A minibinder for a bacterial methylmalonyl-CoA mutase family protein

The target was a bacterial methylmalonyl-CoA mutase family protein, or possibly one domain of it.

Target sequence: MEQARIRVLVGKPGLDGHDRGAKVIARALRDGGMEVIYSGLHQTSEEIVEAAIQEDVDVIGLSILSGSHMTVFPRVKELLKEQNAEDIIVMGGGTLPEEDIEALIKGGYAEALFTPGTPTTDIIQWIKNRVYSKGI

Starting binder sequence: PEIEMTLKDRYGTWRVRLVVDDDDDEDDLYDYAYYFEKLFDDDDDDDDDDEDKLWDAIDRFFDLFEGKNRRIVLRPIPQ

Predicted structure:
């Protein structure tokens, strides 16, 4: 019996042109055996959610710099609610103020937010644990 | 429209799916997919930069279809 492959969308919304972190994460997830949907730079929240639903992903992972994070995460959650797709797990990472990280998680807008220093193996393990707990 | 291909590099075999949500771009997508596939057929230039070539080609895909809703799906094929 083959276990279903975890499918993760990696996106970099907003006006930020720095994609190195998103590429590092996408490569790591791919090497970890996951199916990676890479949506590239300068995607709107609407485009990210549309792709996530069309690809029926398990997880949306957003690579974000400070400045748009307090807008993008709530907008993604709002769009998922409108599309009856709230079972899609939202997480992200980047250089974000700690108080903003706390606010986003407490508000339910992201289930995890990782810093640039977080080993990619820890991110992979978090995703695996979270997705497989849905199956139970 | 979408195009799916199997890509082999020195690290393994990959299923790659290119997606552009605009029917008018089908010919351009096919032309890019042909270019993309040919980029990895040239064994004579194989060195340590295959991953850099992949991500450079991915950047070119997003530039070519700028302003379109598009994505690339990367799936490893088990050995």
């Amino acid at each position: 019996m083959e276990q279903a492959r975890i499918r993760v969308l990696v996106g970099k919304p907003g006006l930020d042109g720095h994609d190195r972190g998103a590429k590092v994460i996408a490569r790591a997830l791919r090497d970890g055996g996951m199916e990676v949907i890479y949506s590239g730079l300068h995607q709107t929240s609407e485009e990210i959610v549309e792709a996530a639903i069309q690809e029926d992903v398990d997880v949306i992972g957003l690579s974000i710099l400070s400045g748009s994070h307090m807008t993008v995460f709530p907008r993604v959650k709002e769009l998922l609610k409108e599309q009856n797709a709230e079972d899609i797990i939202v997480m992200g990472g980047g250089t974000l103020p700690e108080e903003d990280i706390e606010a986003l998680i407490k508000g339910g807008y992201a289930e995890a937010l990782f810093t640039p220093g977080t080993p990619t193996t820890d991110i992979i393990q978090w995703i695996k644990n979270r997705v497989y707990s849905k199956g139970i | 429209p979408e195009i799916e291909m199997t890509l082999k590099d020195r690290y393994g075999t990959w299923r790659v799916r290119l997606v552009v949500d605009d029917d008018d771009d089908e010919d351009d997508l096919y032309d890019y997919a042909y270019y993309f596939e040919k980029l990895f057929d040239d064994d004579d230039d194989d060195d340590d930069d295959d991953e850099d070539k992949l991500w450079d080609a991915i950047d070119r895909f997003f530039d070519l279809f700028e302003g379109k809703n598009r994505r690339i799906v990367l799936r490893p094929i088990p050995q």

Every structure and every effect on binding described here came from computation, not experiment.

The first design made the binder edits W55E, D59L and R75N, and was predicted to weaken binding greatly. No reliable bound arrangement emerged. In the starting binder's second helix, W55 had rested against target K23, A26 and Y38, while D59 formed a salt bridge with K23. On the third strand, R75 had touched target E35. Losing a broad aromatic surface and a charge pair together probably undermined the helix's hold.

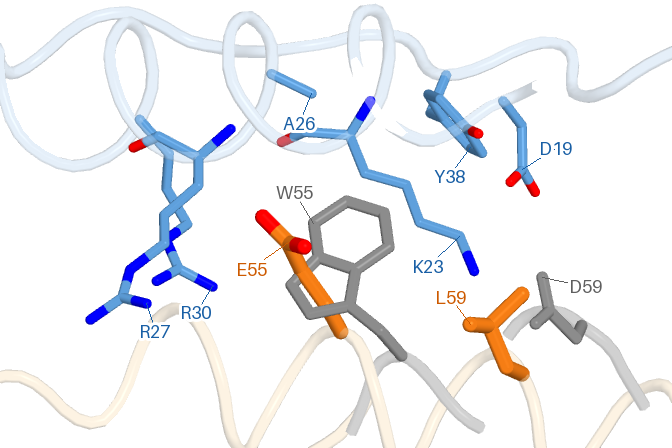
W55E and D59L overlaid on the earlier pose near target K23, A26 and Y38, with old side chains gray, new ones orange and target residues blue. Dashes in these pictures mark polar contacts in a single prediction; only those that persist from model to model count as bonds in the text.

W14Y, K38D and V73T left predicted binding essentially unchanged, and were not kept. Tyrosine lay against target R30 as tryptophan had, and threonine, branched like valine, still met target E35 and I37. Binder position 38 made no lasting contact with either charge.

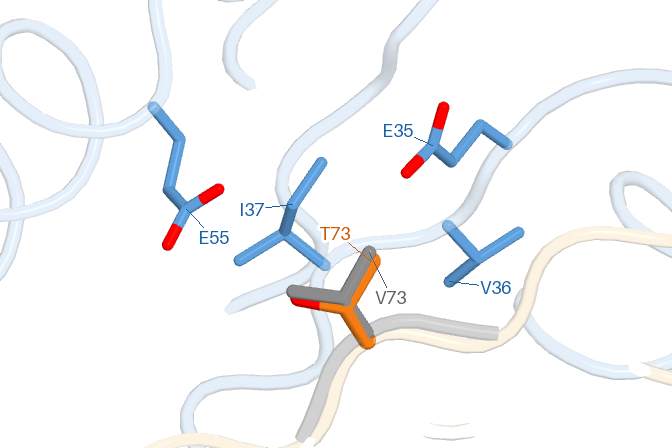
V73T beside target E35, V36, I37 and E55.

A large weakening of binding was predicted for F62Y, K68R, L74E and R75K, with no dependable model of the complex. Binder F62 had covered target Y38, S39 and G40, where an added hydroxyl might not fit. L74 had leaned on target R30 while its backbone hydrogen-bonded to V36. Glutamate could in principle pair with that arginine, but offered less nonpolar surface.

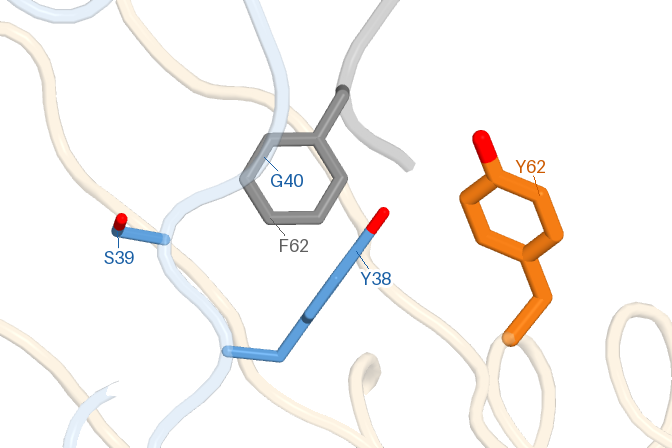
F62Y overlaid on the earlier pose near target Y38, S39 and G40.

The combination of D21Y, V73I and L74K was predicted to weaken binding sharply, and its placement on the target was uncertain. Lysine would have brought a positive charge beside target R30, a plausible liability. However, the design also enlarged the side chain against target E35 and I37 and replaced a loop aspartate near target E50, so the cause was not isolated.

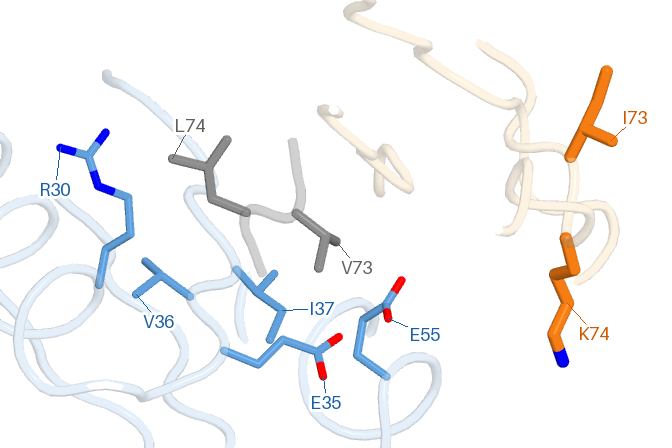
V73I and L74K overlaid on the earlier pose near target R30, E35 and I37.

With E51Y, N69H, R70Y and R71Q, predicted binding was much weaker. No convincing complex formed. Binder E51 had made salt bridges with target R27 and R30, and N69 had hydrogen-bonded to target E50. R71 had stretched across target I37 and A51 to bond with Q54 and E55, whereas R70 only grazed the surface. The neutral replacements gave up charge pairing on both the helix and the strand.

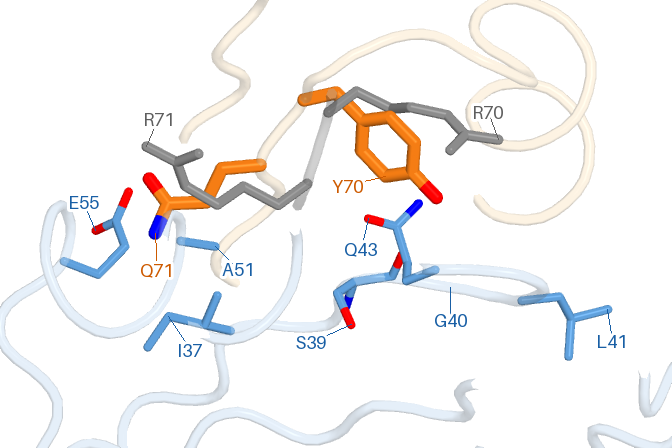
R71Q and R70Y overlaid on the earlier pose near target I37, S39, Q43 and E55.

N69Q, R70A, R71Y and L74I together were predicted to strengthen binding. Y71 gave up the salt bridge but lay across target I37, S39, A51 and E55, hydrogen-bonding to Q54 and E55. A ring with a polar tip seemed well suited to this partly nonpolar patch. Q69 reached the backbone of target E47, A70 remained marginal, and I74 preserved leucine's contacts. All four edits were carried into what became the best design so far.

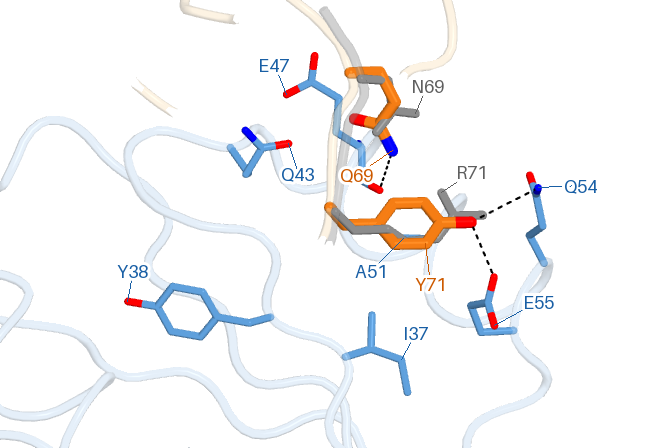
R71Y and N69Q among target I37, E47, A51, Q54 and E55.

The design with L54V, F62S, Y71F and P76E was predicted to bind far more weakly, and had no well-defined position on the target. Serine removed the ring that had covered target Y38 to G40, and phenylalanine lacked the hydroxyl of binder Y71. P76 had sat against target G33 and M34, while L54 had only brushed target R30. The lost ring was a plausible cause, though not a demonstrated one.

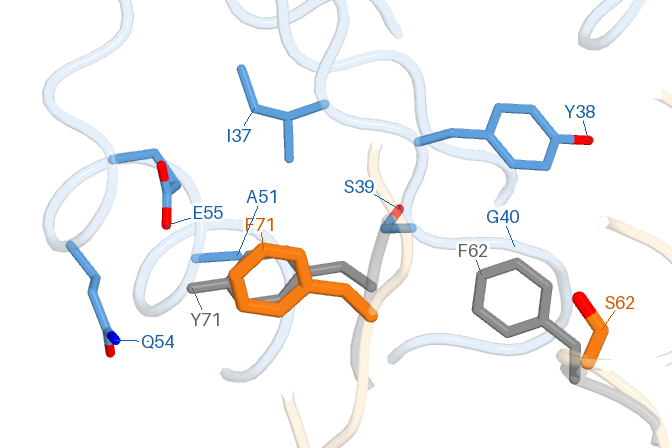
Y71F and F62S overlaid on the earlier pose near target I37, Y38, G40 and E55.

Predicted binding held level after W14Y, D21F and I72V, and the edits were set aside. F21 replaced an aspartate near the like-charged target E50 and settled against E50 and Q54, while binder P76 lost touch with target M34. Y14 still met target R30. V72 kept the backbone hydrogen bond to target Y38, which required no particular side chain.

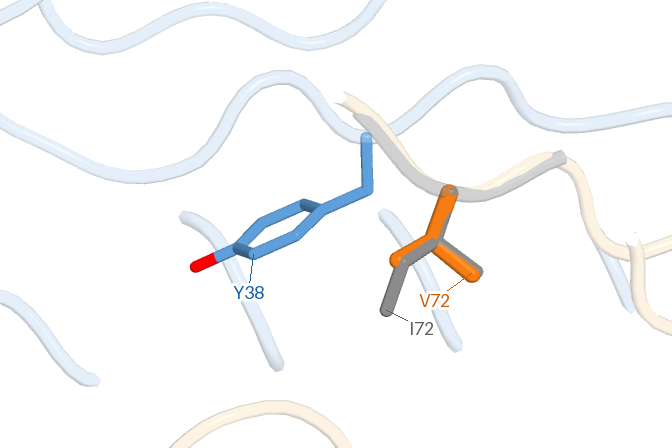
I72V beside target Y38.

E51M, D59F, I74G and P76V were predicted to weaken binding severely, leaving no trustworthy bound structure. The first two removed the binder's acidic partners for target K23, R27 and R30. Glycine took away another side chain against R30 and may have loosened the strand paired with target V36. Valine replaced the proline beside target G33 and M34.

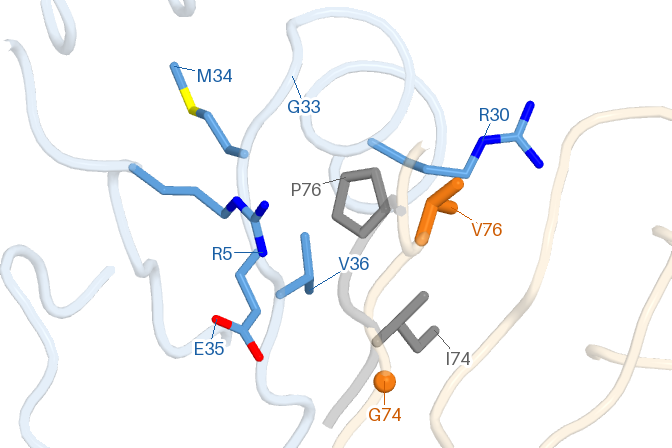
P76V and I74G near target R30, G33, M34 and V36.

D9L, Y11S, W14Y and I72V were predicted to strengthen binding, and gave a new best design so far. Y14 and V72 kept their predecessors' contacts with target R30 and Y38, while L9, on the first strand, and S11, in the adjoining loop, just reached R30. Since W14Y and I72V had brought no gain alongside D21F, the edits at 9 and 11 may have mattered, but such faint contacts explained little.

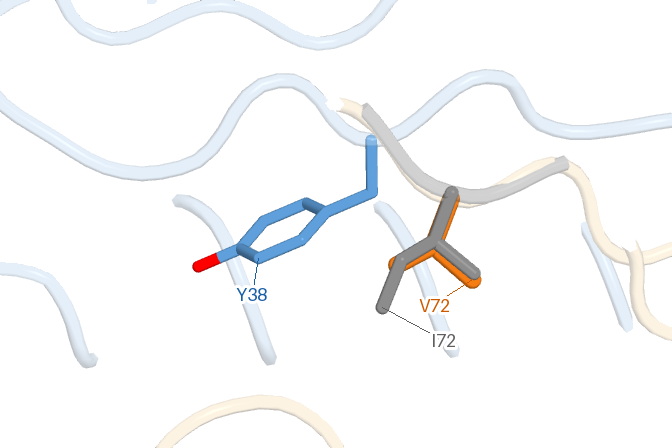
I72V next to target Y38.

D21G, Y71F, I74F and P76A made no appreciable difference to predicted binding and were not adopted. F71 covered the same target residues as tyrosine without its hydrogen bonds, suggesting that the ring mattered more than the hydroxyl. F74 spread onto target A26, V36 and Y38 as well as R30. A76 kept a backbone hydrogen bond to target R5 but left G33 and M34, G21 made no steady contact, and binder W55 lost target R27. Gains and losses may have cancelled.

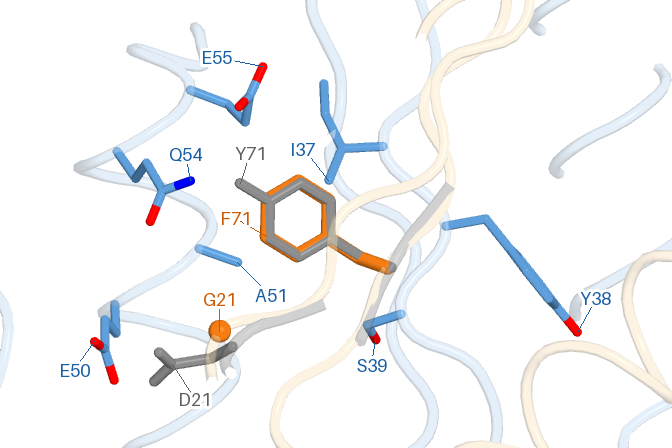
Y71F and D21G near target I37, A51, E50 and E55.

Weaker binding was predicted for R17L, I74F, R75A and P76M. Leucine on the binder's second strand abandoned the salt bridge to target E55. A75 no longer reached target R5, and M76 left target G33 and M34. F74 touched target R30 and V36. As phenylalanine had been tolerated there before, the lost contacts seemed the likelier cause.

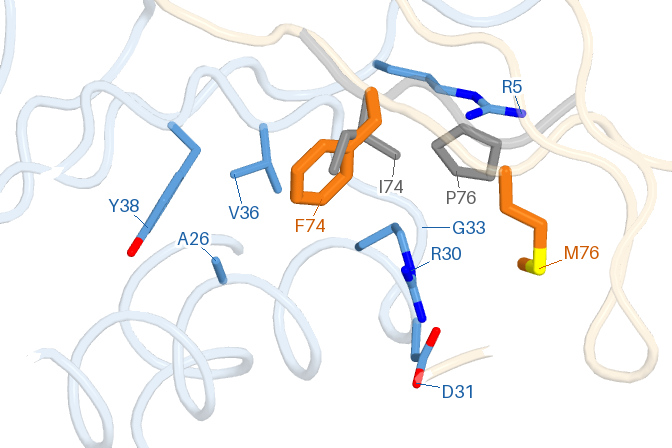
I74F and P76M near target R5, R30, G33 and V36.

Restoring three starting residues through Y14W, V72I and I74L was predicted to weaken binding. The contacts with target R30, V36 and Y38 were unchanged and did not explain the result. Isoleucine's greater preference for strands may have favored it over leucine at binder position 74, but that edit was not tested alone.

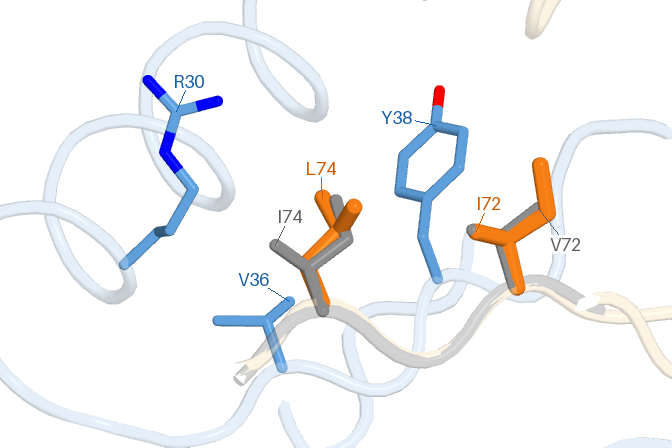
I74L and V72I beside target R30, V36 and Y38.

R17L, V19A and V73A also weakened predicted binding. The salt bridge from binder position 17 to target E55 disappeared again, as did V19's slight contact with target Q54. A73 retained target I37 but was too short to reach E35 and E55. The binder thus withdrew from E55 at two positions, which probably contributed.

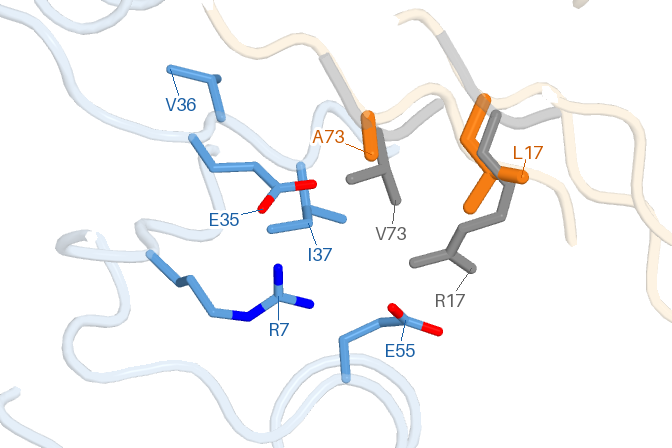
V73A and R17L near target R7, E35, I37 and E55.

The conservative edits D25E, D63E and I77L were predicted to strengthen binding, and this became the best design so far. Neither the old nor the new residues made steady contact with the target, so the interface offered no explanation. An indirect effect was possible, since glutamate suits a helical position such as binder 63 better than aspartate does.

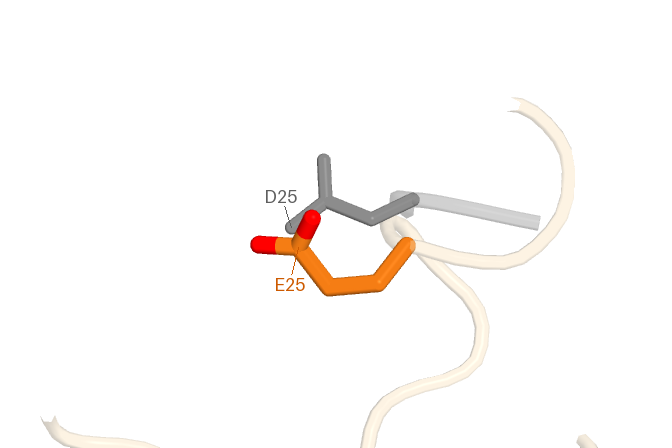
D25E, with no target residue close enough to be drawn.

For Y14F, R17Q, Q69E and V73I, the prediction was weaker binding. Q17 lost the salt bridge to target E55. E69 gave up the hydrogen bond to the backbone of target E47 and placed a negative charge near both E47 and E50. F14 still met target R30, while I73 lost target E35. A poorer charge match with the target's acidic helix was a reasonable inference.

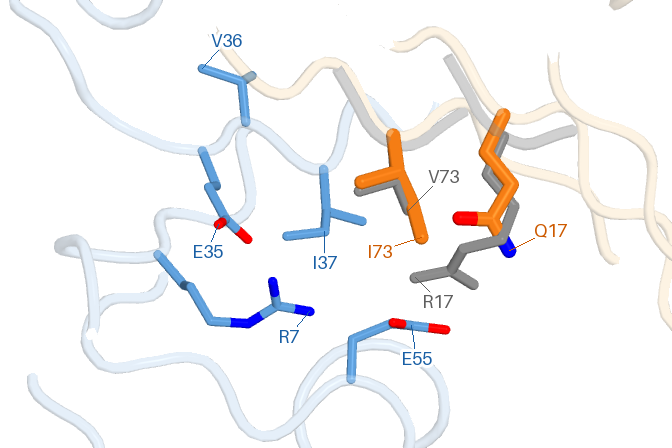
V73I and R17Q near target R7, E35, I37 and E55.

D21F, D41E and K53R were neutral for predicted binding and were not retained. F21 again lay against target E50 and Q54, and the other two positions stayed clear of the target. Trading the apparent repulsion at binder position 21 for packing had once more brought no evident benefit.

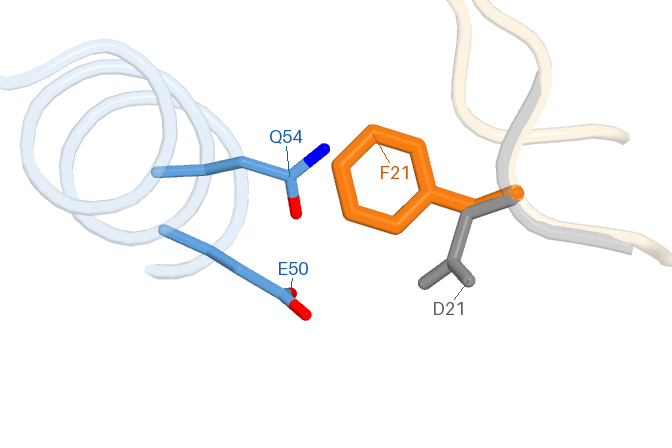
D21F beside target E50 and Q54.

Binding was predicted to weaken greatly with E51G, A70V and R75V. Glycine erased the salt bridges to target R27 and R30 and may also have destabilized the binder's helix. V75 kept target E35 but lost R5, binder V73 slipped off E35, and V70 was as peripheral as alanine. The missing glutamate was the leading suspect.

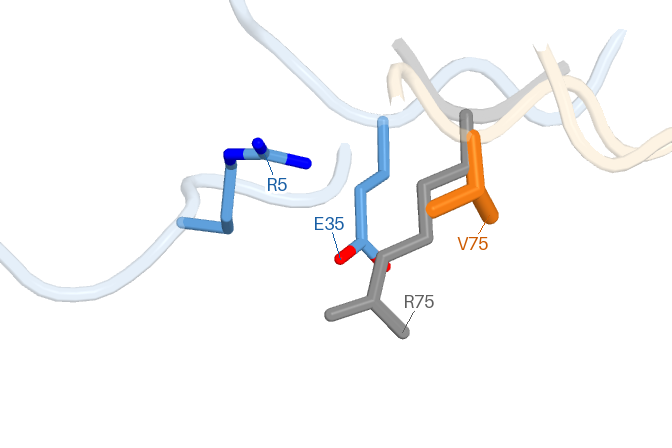
R75V beside target R5 and E35.

E51F, V72F, V73T and I74L were predicted to weaken binding markedly. F51 spread over target K23, A26, R27 and R30 but could form no salt bridges, and F72 added packing on target Y38. T73 touched only target I37, while L74 kept isoleucine's contacts. Binder D52 took over from D59 in pairing with target K23, and binder W55 shifted from target R27 toward A22. The added aromatic contact apparently could not make up for the lost charge pairs and rearranged packing.

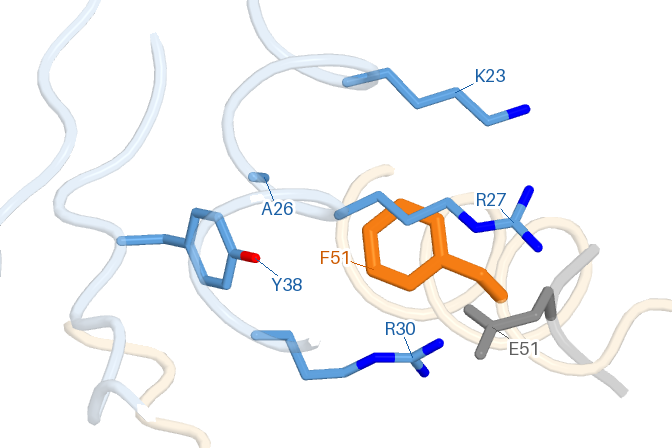
E51F among target K23, A26, R27, R30 and Y38.

The best design overall was the one completed by D25E, D63E and I77L. It also carried D9L, Y11S, W14Y, N69Q, R70A, R71Y, I72V and L74I, and was predicted to bind far more strongly than the starting binder, with a confidently modelled interface.

Final binder sequence: PEIEMTLKLRSGTYRVRLVVDDDDEEDDLYDYAYYFEKLFDDDDDDDDDDEDKLWDAIDRFFELFEGKQAYVVIRPLPQ

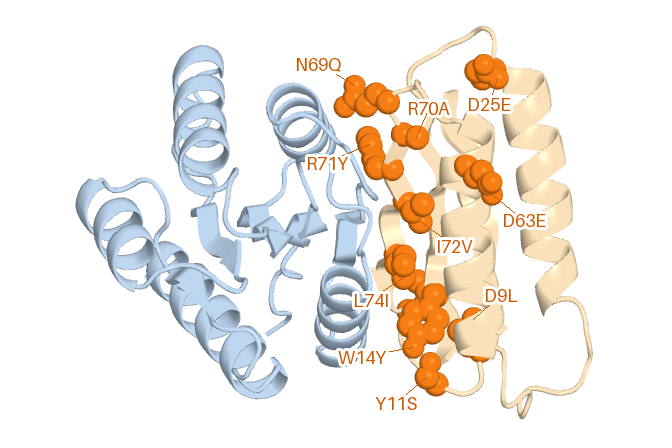
The final complex, with the target pale blue, the binder pale orange and side chains that differ from the start as orange spheres.

Because edits always came in groups, preferences at single positions remained inferences. The predictions favored a binder strand paired with target V36 and Y38 through the backbones of positions 74 and 72. Along it, they favored an aromatic ring at 71 over target I37 and A51, valine at 72 and 73, isoleucine at 74 against target R30, and arginine at 75 beside target E35. On the binder's helix, they favored W55, I58 and F62 around target Y38, with acidic E51 and D59 facing target R27, R30 and K23. The target's acidic helix was best met by binder R17 at E55 and a neutral Q69 at E47.

The changes to avoid were those that recurred in designs with weaker predicted binding: removing the charge at binder 17, 51 or 59, replacing F62 or R75, and putting a charged residue or glycine at 74. Position 21 tolerated very different side chains, and extra aromatic contact there or at 51 brought no predicted gain.